Substitutions in an antibody Fv directed at the P domain of neuroendocrine convertase 2

The target is the P/Homo B domain of rat neuroendocrine convertase 2: TVPERFHCVGGSVQNPEKIPPTGKLVLTLQTNACEGKENFVRYLEHVQAVITVNATRRGDLNINMTSPMGTKSILLSRRPRDDDSKVGFDKWPFMTTHTWGEDARGTWTLELGFVGSAPQKGLLKEWTLMLHGTQSA

The starting Fv, numbered sequentially along each chain, is: VH: QVQLQESGPGLVKPSQTLSLTCSFSGFSLSDSLLIGGWIRQPSGKGLEWLAHIAYNDEKYYNPSLKSRLTISKDTSKNQVSLKITSVTAADTAVYFCARLRRHSLYIDSWGQGTLVTVSS VL: DIQMTQSTSSLSASVGDRVTITCRASQSVDKELNWYQQKPGKAVKLLIYWADILQSGVPSRFSGSGSGTDYTLTISSLQQEDFATYFCQQSEELPLTFGQGTKLEIK

Predicted complex (target, then binder):
């Protein structure tokens, strides 16, 4: 039989923060992965970072997320040929399975920056951590 | 609840050093997204940014006063301090402590202000 | 340095009026423009940041707009508690600079 799957909202950052034109915006979320509730996620299968972000050029945006265990996932790489619109991402559920089997409890880190020769500006409006996994290995 | 409380001398004689301290509560100066700083306002006049200090001890000063200003912080006491040397009557103002966002540099919380009068 | 100019130093209005306060920068501040409200005996309060984003807890009758060098703060239906002095501030570059203020008074 397959283990029952659970979904946990691990936390959210919704105060808008500027993404600097050089360097990185670094955000953290502390989560207990819904420990003590019916939907506690003990063993991760996949994780979504639901992100709302505006950017002057989204193709230059780089987004990485690091798990409490130190596993780094590239959620978005620079795409030089992406549309040059000022439309960012709206509640976009970036996903990773790189943390499969990990304990999700602790500090998650999100890093956003621009890569490229021209300075850009952006505004991170939301990062919501969605945890998906099991209670049995 | 975020609170910012200024403490200062009220009256300072010309040529002396003005010392101000701001105590923060409801957040930590070790937060990498928050900055402590100082703004002043002479009576009936506009606002003037003086200085701010980031979590990593990077310091920024208004160039018009830079030679006279020293900003420092004490993270264990959650305090930011400002010194202004060689004061004159032009330094008479209400002094506000401020919390800024690191990257956007807007001020999301202000203290009530403390009046400092420079008079002989 | 970027100079911020609020062309109207004092403005008279009545409760219920629509009020617009303007702010001009000496060079583009690229929406790095913030608005504050100051009342005597009270801490200064942030209203708007990044030109048009309303601070949490600020009534929706306040709004901001503008780009480049020209920015406005609008109060759609003036209330008694809105009589105050309003300042713009640019955060595009250091030194941070403020407009001289616009005092909104009861007509």
């Amino acid at each position: 039989t397959v283990p029952e799957r659970f979904h946990c909202v691990g936390g959210s950052v919704q105060n808008p923060e500027k993404i600097p034109p050089t360097g990185k915006l670094v955000l953290t979320l502390q989560t207990n992965a819904c420990e003590g509730k019916e939907n506690f996620v003990r063993y991760l299968e996949h994780v979504q970072a639901v992100i709302t972000v505006n950017a002057t050029r989204r193709g230059d945006l780089n987004i990485n997320m690091t798990s409490p265990m130190g596993t780094k996932s590239i959620l978005l790489s620079r795409r030089p040929r992406d549309d040059d619109s000022k439309v960012g991402f709206d509640k976009w559920p970036f996903m990773t399975t790189h943390t499969w089997g990990e304990d999700a409890r602790g500090t998650w880190t999100l890093e956003l920056g621009f890569v490229g020769s021209a300075p850009q500006k952006g505004l991170l409006k939301e990062w919501t951590l969605m945890l998906h996994g099991t209670q049995s290995a | 609840q975020v609170q910012l409380q200024e403490s200062g001398p009220g009256l300072v004689k010309p040529s002396q050093t003005l010392s101000l301290t701001c105590s923060f509560s409801g957040f930590s100066l070790s937060d990498s997204l928050l900055i402590g700083g100082w703004i002043r306002q002479p009576s009936g006049k506009g606002l003037e940014w003086l200085a701010h200090i980031a979590y990593n001890d990077e310091k920024y000063y208004n160039p018009s006063l830079k030679s006279r200003l020293t900003i420092s912080k004490d993270t264990s006491k959650n305090q930011v301090s400002l010194k202004i040397t060689s004061v004159t009557a032009a330094d008479t103002a209400v002094y506000f402590c401020a919390r800024l966002r690191r990257h956007s540099l807007y001020i999301d919380s202000w203290g009530q202000g403390t009046l400092v009068t420079v008079s002989s | 340095d970027i100079q911020m100019t609020q062309s109207t130093s004092s403005l008279s209005a009545s409760v219920g009026d629509r009020v617009t306060i303007t702010c001009r920068a000496s060079q583009s501040v690229d929406k790095e423009l913030n608005w504050y409200q100051q009342k005597p005996g009270k801490a200064v309060k942030l209203l708007i940041y990044w030109a048009d984003i309303l601070q949490s807890g600020v009534p929706s009758r306040f709004s901001g707009s503008g780009s480049g060098t020209d920015y406005t703060l609008t109060i759609s239906s003036l209330q008694q508690e809105d009589f105050a002095t309003y300042f713009c501030q640019q955060s595009e570059e250091l030194p941070l600079t403020f407009g001289q203020g616009t005092k909104l008074e009861i007509k």

All structures and binding effects described here are computed predictions, and none is an experimental measurement.

The first trial changes H to M at position 103 of the heavy chain, in CDR-H3, where the histidine rests against target K18 and P20. If the binder takes this substitution, the complex is predicted to form far less readily, so the starting design remains the incumbent, the best design so far. No reliable pose emerges, but a flexible methionine may be a poor replacement for a flat ring against proline and the lysine stem.

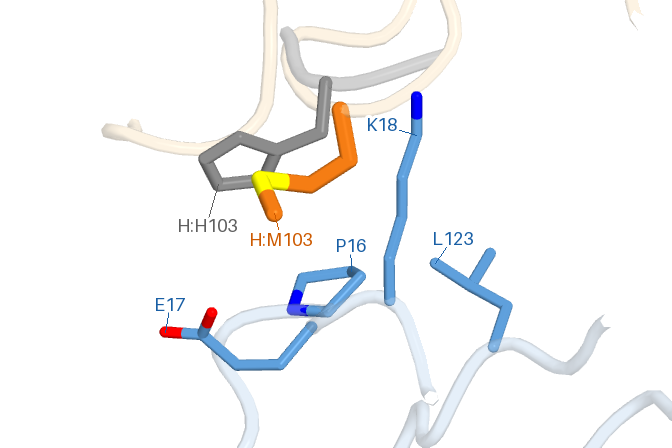
Heavy H to M at position 103, with the old binder laid onto the new pose, shows the old side chain in gray, the new in orange and target P16, E17, K18 and L123 in blue. The close-ups each come from a single predicted structure, whose polar contacts are dashed; the text counts only contacts that most of the models share.

The second trial changes L to F at heavy position 33, in CDR-H1, where the leucine grazes target E17, L25, V26 and L27. The substitution seems to diminish predicted affinity greatly and is dropped. The binder cannot be placed with confidence, perhaps because the ring is too bulky to sit beside these strands.

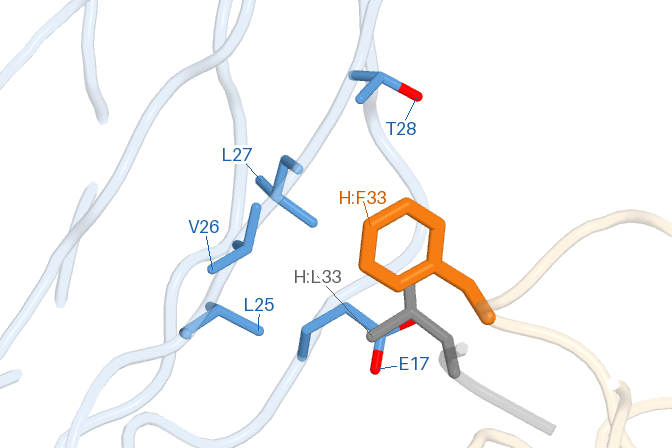
Heavy L to F at position 33 is shown with target E17 and L25 to T28.

The third trial returns to the histidine beside target K18 and P20, changing H to N at heavy position 103. With asparagine, the binder is expected to grip far worse, and the incumbent stands. The pose is again uncertain, and polarity alone apparently cannot replace the ring.

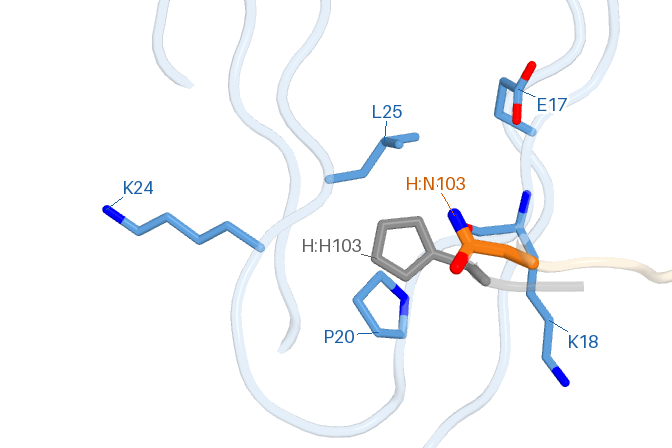
Heavy H to N at position 103 is shown with target E17, K18, P20, K24 and L25.

The fourth trial changes I to L at light position 53, a CDR-L2 residue that brushes target L123. The modelled complex forms about as readily, and the substitution is not kept. The leucine settles against L123, heavy R101 meets target N15, and heavy S104 and Y106 hydrogen bond to the target backbone at K18 and P16, respectively. These extra contacts bring no evident benefit.

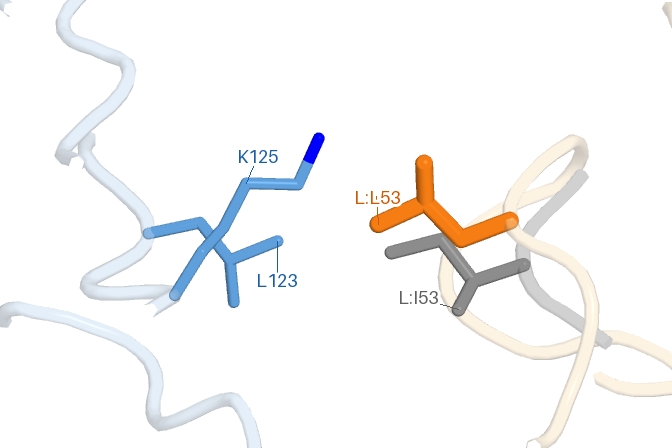
Light I to L at position 53 is shown with target L123 and K125.

The fifth trial changes L to K at heavy position 105, a CDR-H3 residue with no lasting target contact. This seems to leave predicted affinity intact, and the incumbent stays. The backbone of light D30 gains a hydrogen bond to target K121, but the new lysine finds no partner, which probably explains why its charge matters little.

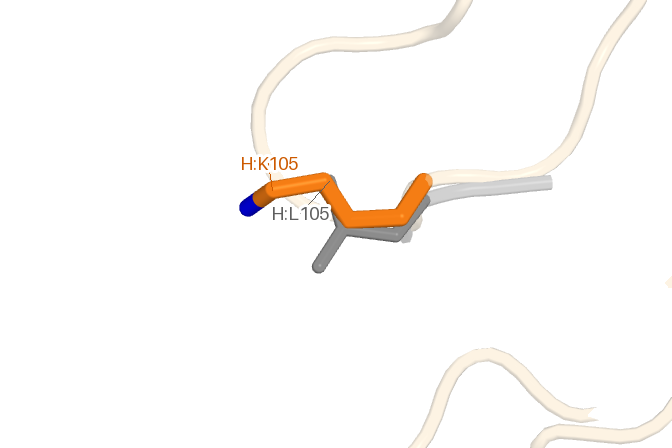
Heavy L to K at position 105 has no target residue close enough to draw.

The sixth trial changes G to A at heavy position 36, in CDR-H1, also without steady target contact. With alanine, the predicted grip is worse, and glycine is retained. The alanine stays off the target, while heavy R101, S104 and Y106 gain the contacts seen in the fourth trial and heavy H103 loses target P20. The added methyl group may shift the loops indirectly.

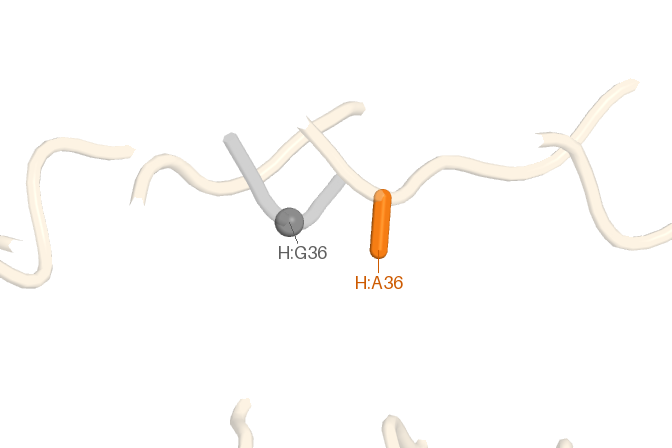
Heavy G to A at position 36 appears with no target residue nearby.

The seventh trial changes E to D at light position 32, in CDR-L1, where the glutamate lies along target K18 and forms salt bridges with K18 and K121. The complex is predicted to form far less readily, and the substitution is discarded. No dependable pose is found. Since the charge is preserved, side-chain length probably matters.

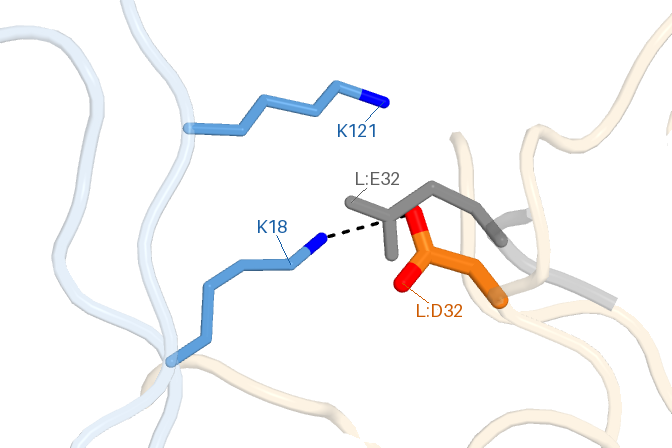
Light E to D at position 32 is shown with target K18 and K121.

The eighth trial changes H to F at heavy position 103, the contact for target K18 and P20. Computed affinity seems unchanged, so histidine stays. Phenylalanine keeps both contacts and reaches target L25, while heavy S104 hydrogen bonds to the K18 backbone. Set beside methionine and asparagine, this suggests that the site favors an aromatic ring, polar or not.

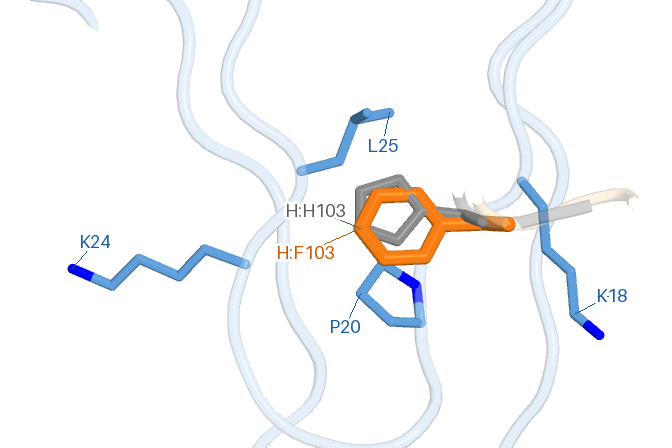
Heavy H to F at position 103 is shown with target K18, P20, K24 and L25.

The ninth trial changes E to A at light position 32, replacing the partner of target K18 and K121. With alanine, the binder is expected to grip far worse, and the incumbent holds. The pose is unresolved, but a methyl group can offer neither lysine a salt bridge, which is the likely cost.

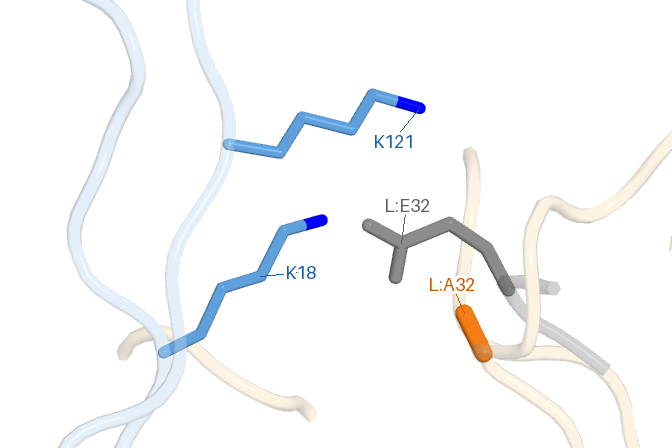
Light E to A at position 32 is shown with target K18 and K121.

The tenth trial changes L to Y at heavy position 105, where the leucine has no steady target partner. The modelled complex forms about as readily, and leucine remains. Tyrosine likewise makes no lasting contact. Heavy S32 gains a hydrogen bond to the target V26 backbone and light W50 meets target P16 and E17, while light E32 loses its bridge to target K121 and light Y49 leaves P16. These shifts may cancel.

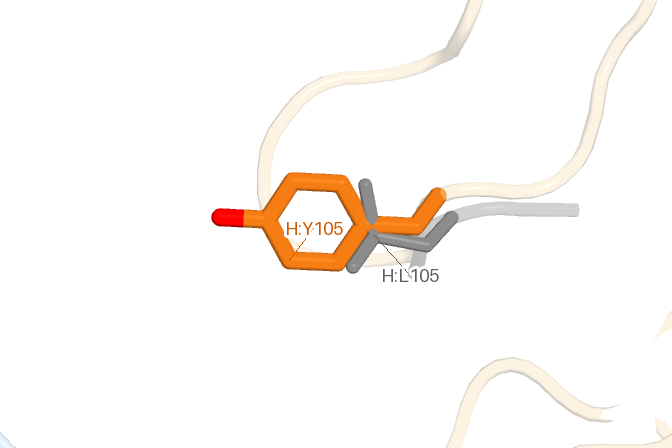
Heavy L to Y at position 105 appears with no target residue nearby.

The eleventh trial changes I to G at heavy position 35, a CDR-H1 residue without persistent target contact. The substitution seems to enhance predicted affinity, and this design becomes the incumbent. Glycine makes no steady contact either, but heavy S104 hydrogen bonds to the target K18 backbone and light I53 comes against target P16. Removing a branched side chain may let the neighbouring loops seat better.

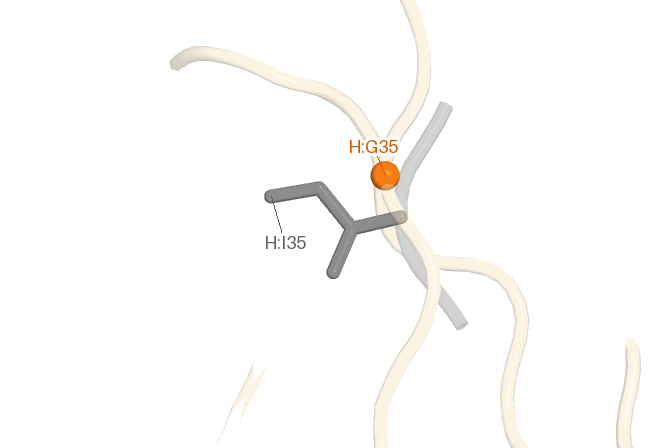
Heavy I to G at position 35 has no target residue close enough to draw.

The twelfth trial applies E to D at light position 32 to this new incumbent, shortening the side chain that engages target K18 and K121. With aspartate, the predicted grip is worse, and glutamate stays. Both salt bridges survive, but this residue and light W50 no longer lie against K18, and light I53 loses target P16. Charge pairing without close packing appears insufficient.

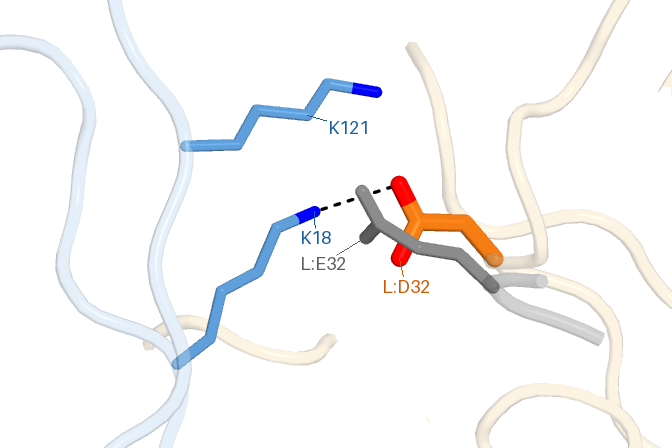
Light E to D at position 32 is shown with target K18 and K121.

The thirteenth trial changes Y to R at heavy position 106, in CDR-H3, where the tyrosine hydrogen bonds to target N15. The complex is expected to form about as readily, and the incumbent is unchanged. Arginine keeps that bond and adds one to the target P16 backbone, while the light D30 backbone bonds to target K121 and light W50 meets target G122. Losses at target K18 may offset this, as it gives up its hydrogen bond with heavy S104 and its packing with light E32 and W50.

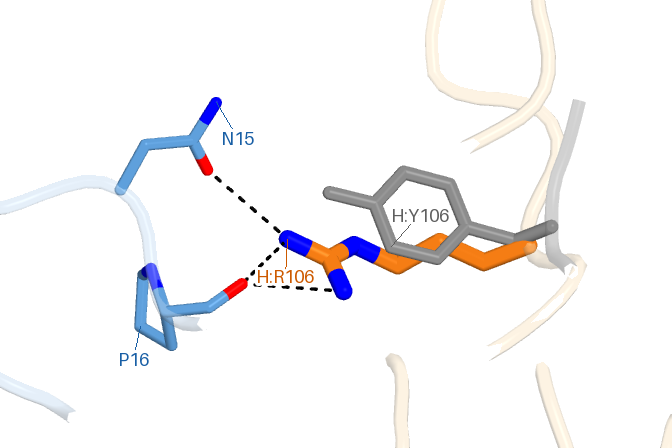
Heavy Y to R at position 106 is shown with target N15 and P16.

The fourteenth trial changes E to D at light position 92, in CDR-L3, where the glutamate forms a salt bridge with target K121. This seems to enhance predicted affinity slightly and is carried forward alongside heavy G35. Aspartate makes the same bridge, so the contacts do not explain the small gain.

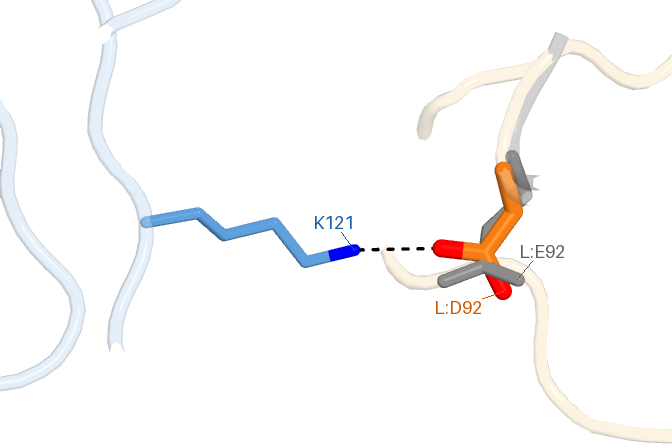
Light E to D at position 92 is shown with target K121.

The fifteenth trial changes E to D at light position 32, the partner of target K18 and K121, now with light D92 present. The modelled binder grips worse, and the substitution is set aside. Aspartate keeps only its bridge to K18. Heavy H103 reaches target L25, and heavy Y106 and light Y49 hydrogen bond to target N15, but these gains apparently cannot make up for the shorter reach.

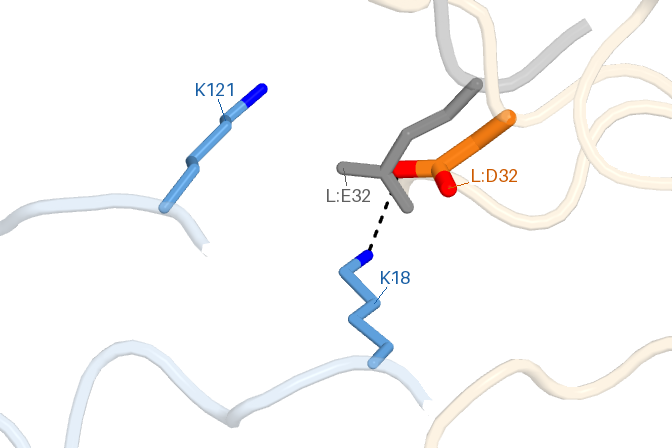
Light E to D at position 32 is shown with target K18 and K121.

The sixteenth trial changes S to W at heavy position 32, in CDR-H1, where the serine skims target V26. The complex is predicted to form less readily, so serine stays. Tryptophan lies against target V26 and T28, but light W50 loses target K18. Bulk on one side may tilt the binder away from a more useful contact.

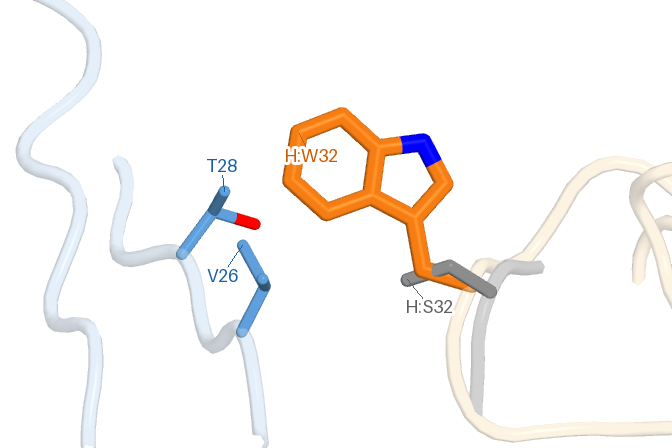
Heavy S to W at position 32 is shown with target V26 and T28.

The seventeenth trial repeats Y to R at heavy position 106, where the present incumbent's tyrosine only grazes target N15 and P16. The substitution seems to enhance computed affinity and joins the incumbent. Arginine hydrogen bonds to N15 and the P16 backbone, although heavy S104 loses its bond to target K18 and light I53 leaves P16. Unlike in the thirteenth trial, it replaces a weakly engaged residue and costs no light-chain packing on K18, which may explain the difference.

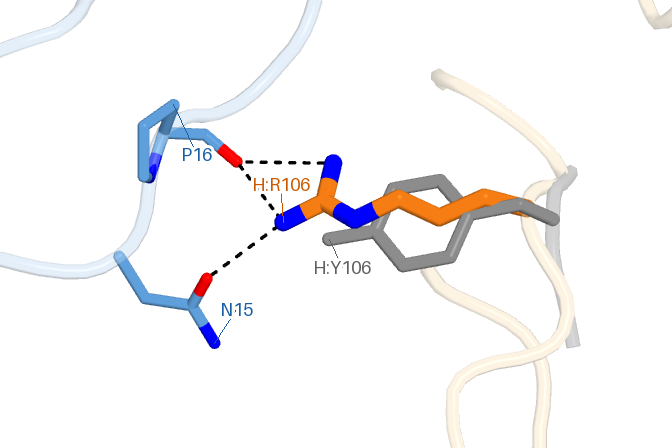
Heavy Y to R at position 106 is shown with target N15 and P16.

The eighteenth trial changes S to W at heavy position 104, a CDR-H3 residue now in faint contact with target K18. With tryptophan, the binder is expected to grip far worse, and serine is retained. No trustworthy pose results, possibly because there is no room for an indole so near the target backbone.

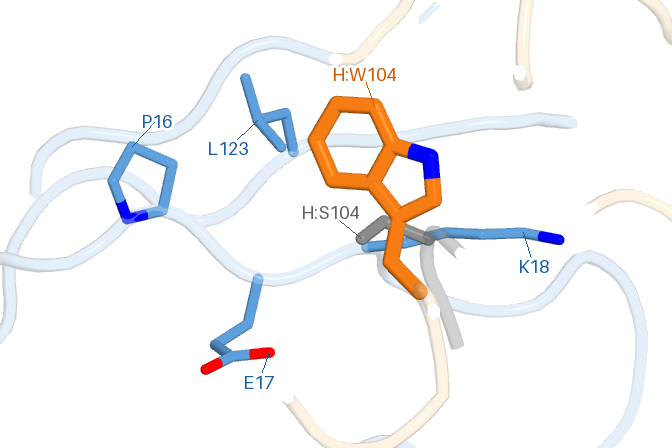
Heavy S to W at position 104 is shown with target P16, E17, K18 and L123.

The nineteenth trial changes D to W at light position 30, in CDR-L1, where the aspartate lies against target K121 and forms a salt bridge with it. The modelled complex forms about as readily, and the incumbent stands. Tryptophan loses the bridge but still rests on the lysine, so its broad ring may compensate for the missing charge.

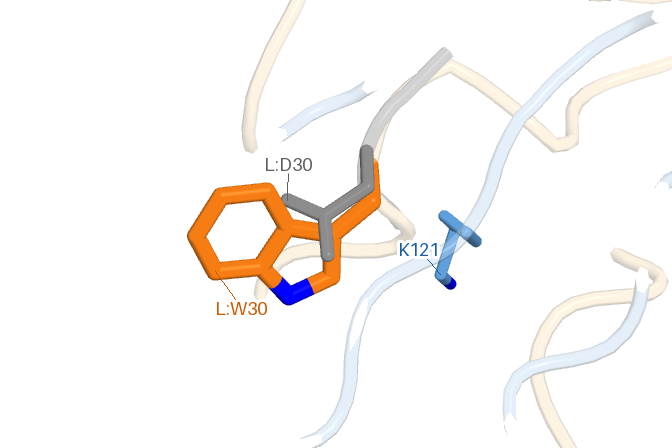
Light D to W at position 30 is shown with target K121.

The best design overall combines I to G at heavy position 35, E to D at light position 92 and Y to R at heavy position 106. Its interface is confidently modelled, and it is predicted to bind far better than the starting design.

Its sequence is: VH: QVQLQESGPGLVKPSQTLSLTCSFSGFSLSDSLLGGGWIRQPSGKGLEWLAHIAYNDEKYYNPSLKSRLTISKDTSKNQVSLKITSVTAADTAVYFCARLRRHSLRIDSWGQGTLVTVSS VL: DIQMTQSTSSLSASVGDRVTITCRASQSVDKELNWYQQKPGKAVKLLIYWADILQSGVPSRFSGSGSGTDYTLTISSLQQEDFATYFCQQSDELPLTFGQGTKLEIK

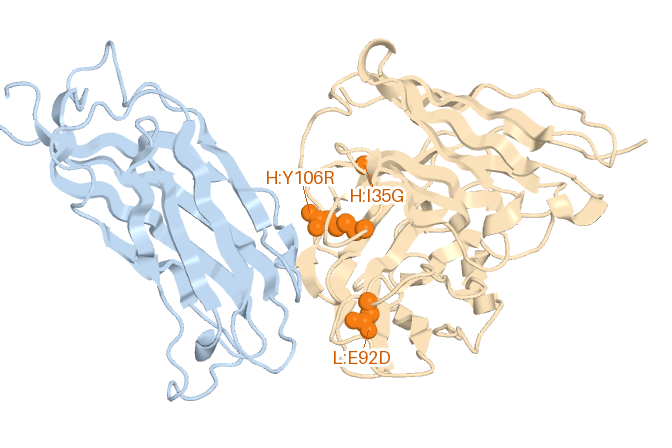
The whole final complex shows the target in pale blue, the binder in pale orange and the side chains that differ from the start as orange spheres.

The predictions favor a binder that meets target K18 and K121 with light-chain acids. Light position 32 needs the length and charge of glutamate, position 92 slightly prefers aspartate, and position 30 accepts aspartate or tryptophan. In the heavy chain, R101 pairs with target E17, an aromatic ring at position 103 covers target K18 and P20, and arginine at position 106 bonds to target N15 and the P16 backbone, a benefit seen only once light D92 is present. Nonpolar contacts complete the interface, with heavy L33 on target E17 and L27, light Y49 on target P16, and light W50 on target K18 and L123.

Away from direct contact, the predictions favor glycine at heavy positions 35 and 36 and tolerate both substitutions tried at heavy position 105. They argue against shortening light E32, removing the ring at heavy position 103, or placing large aromatic side chains at heavy positions 32, 33 and 104.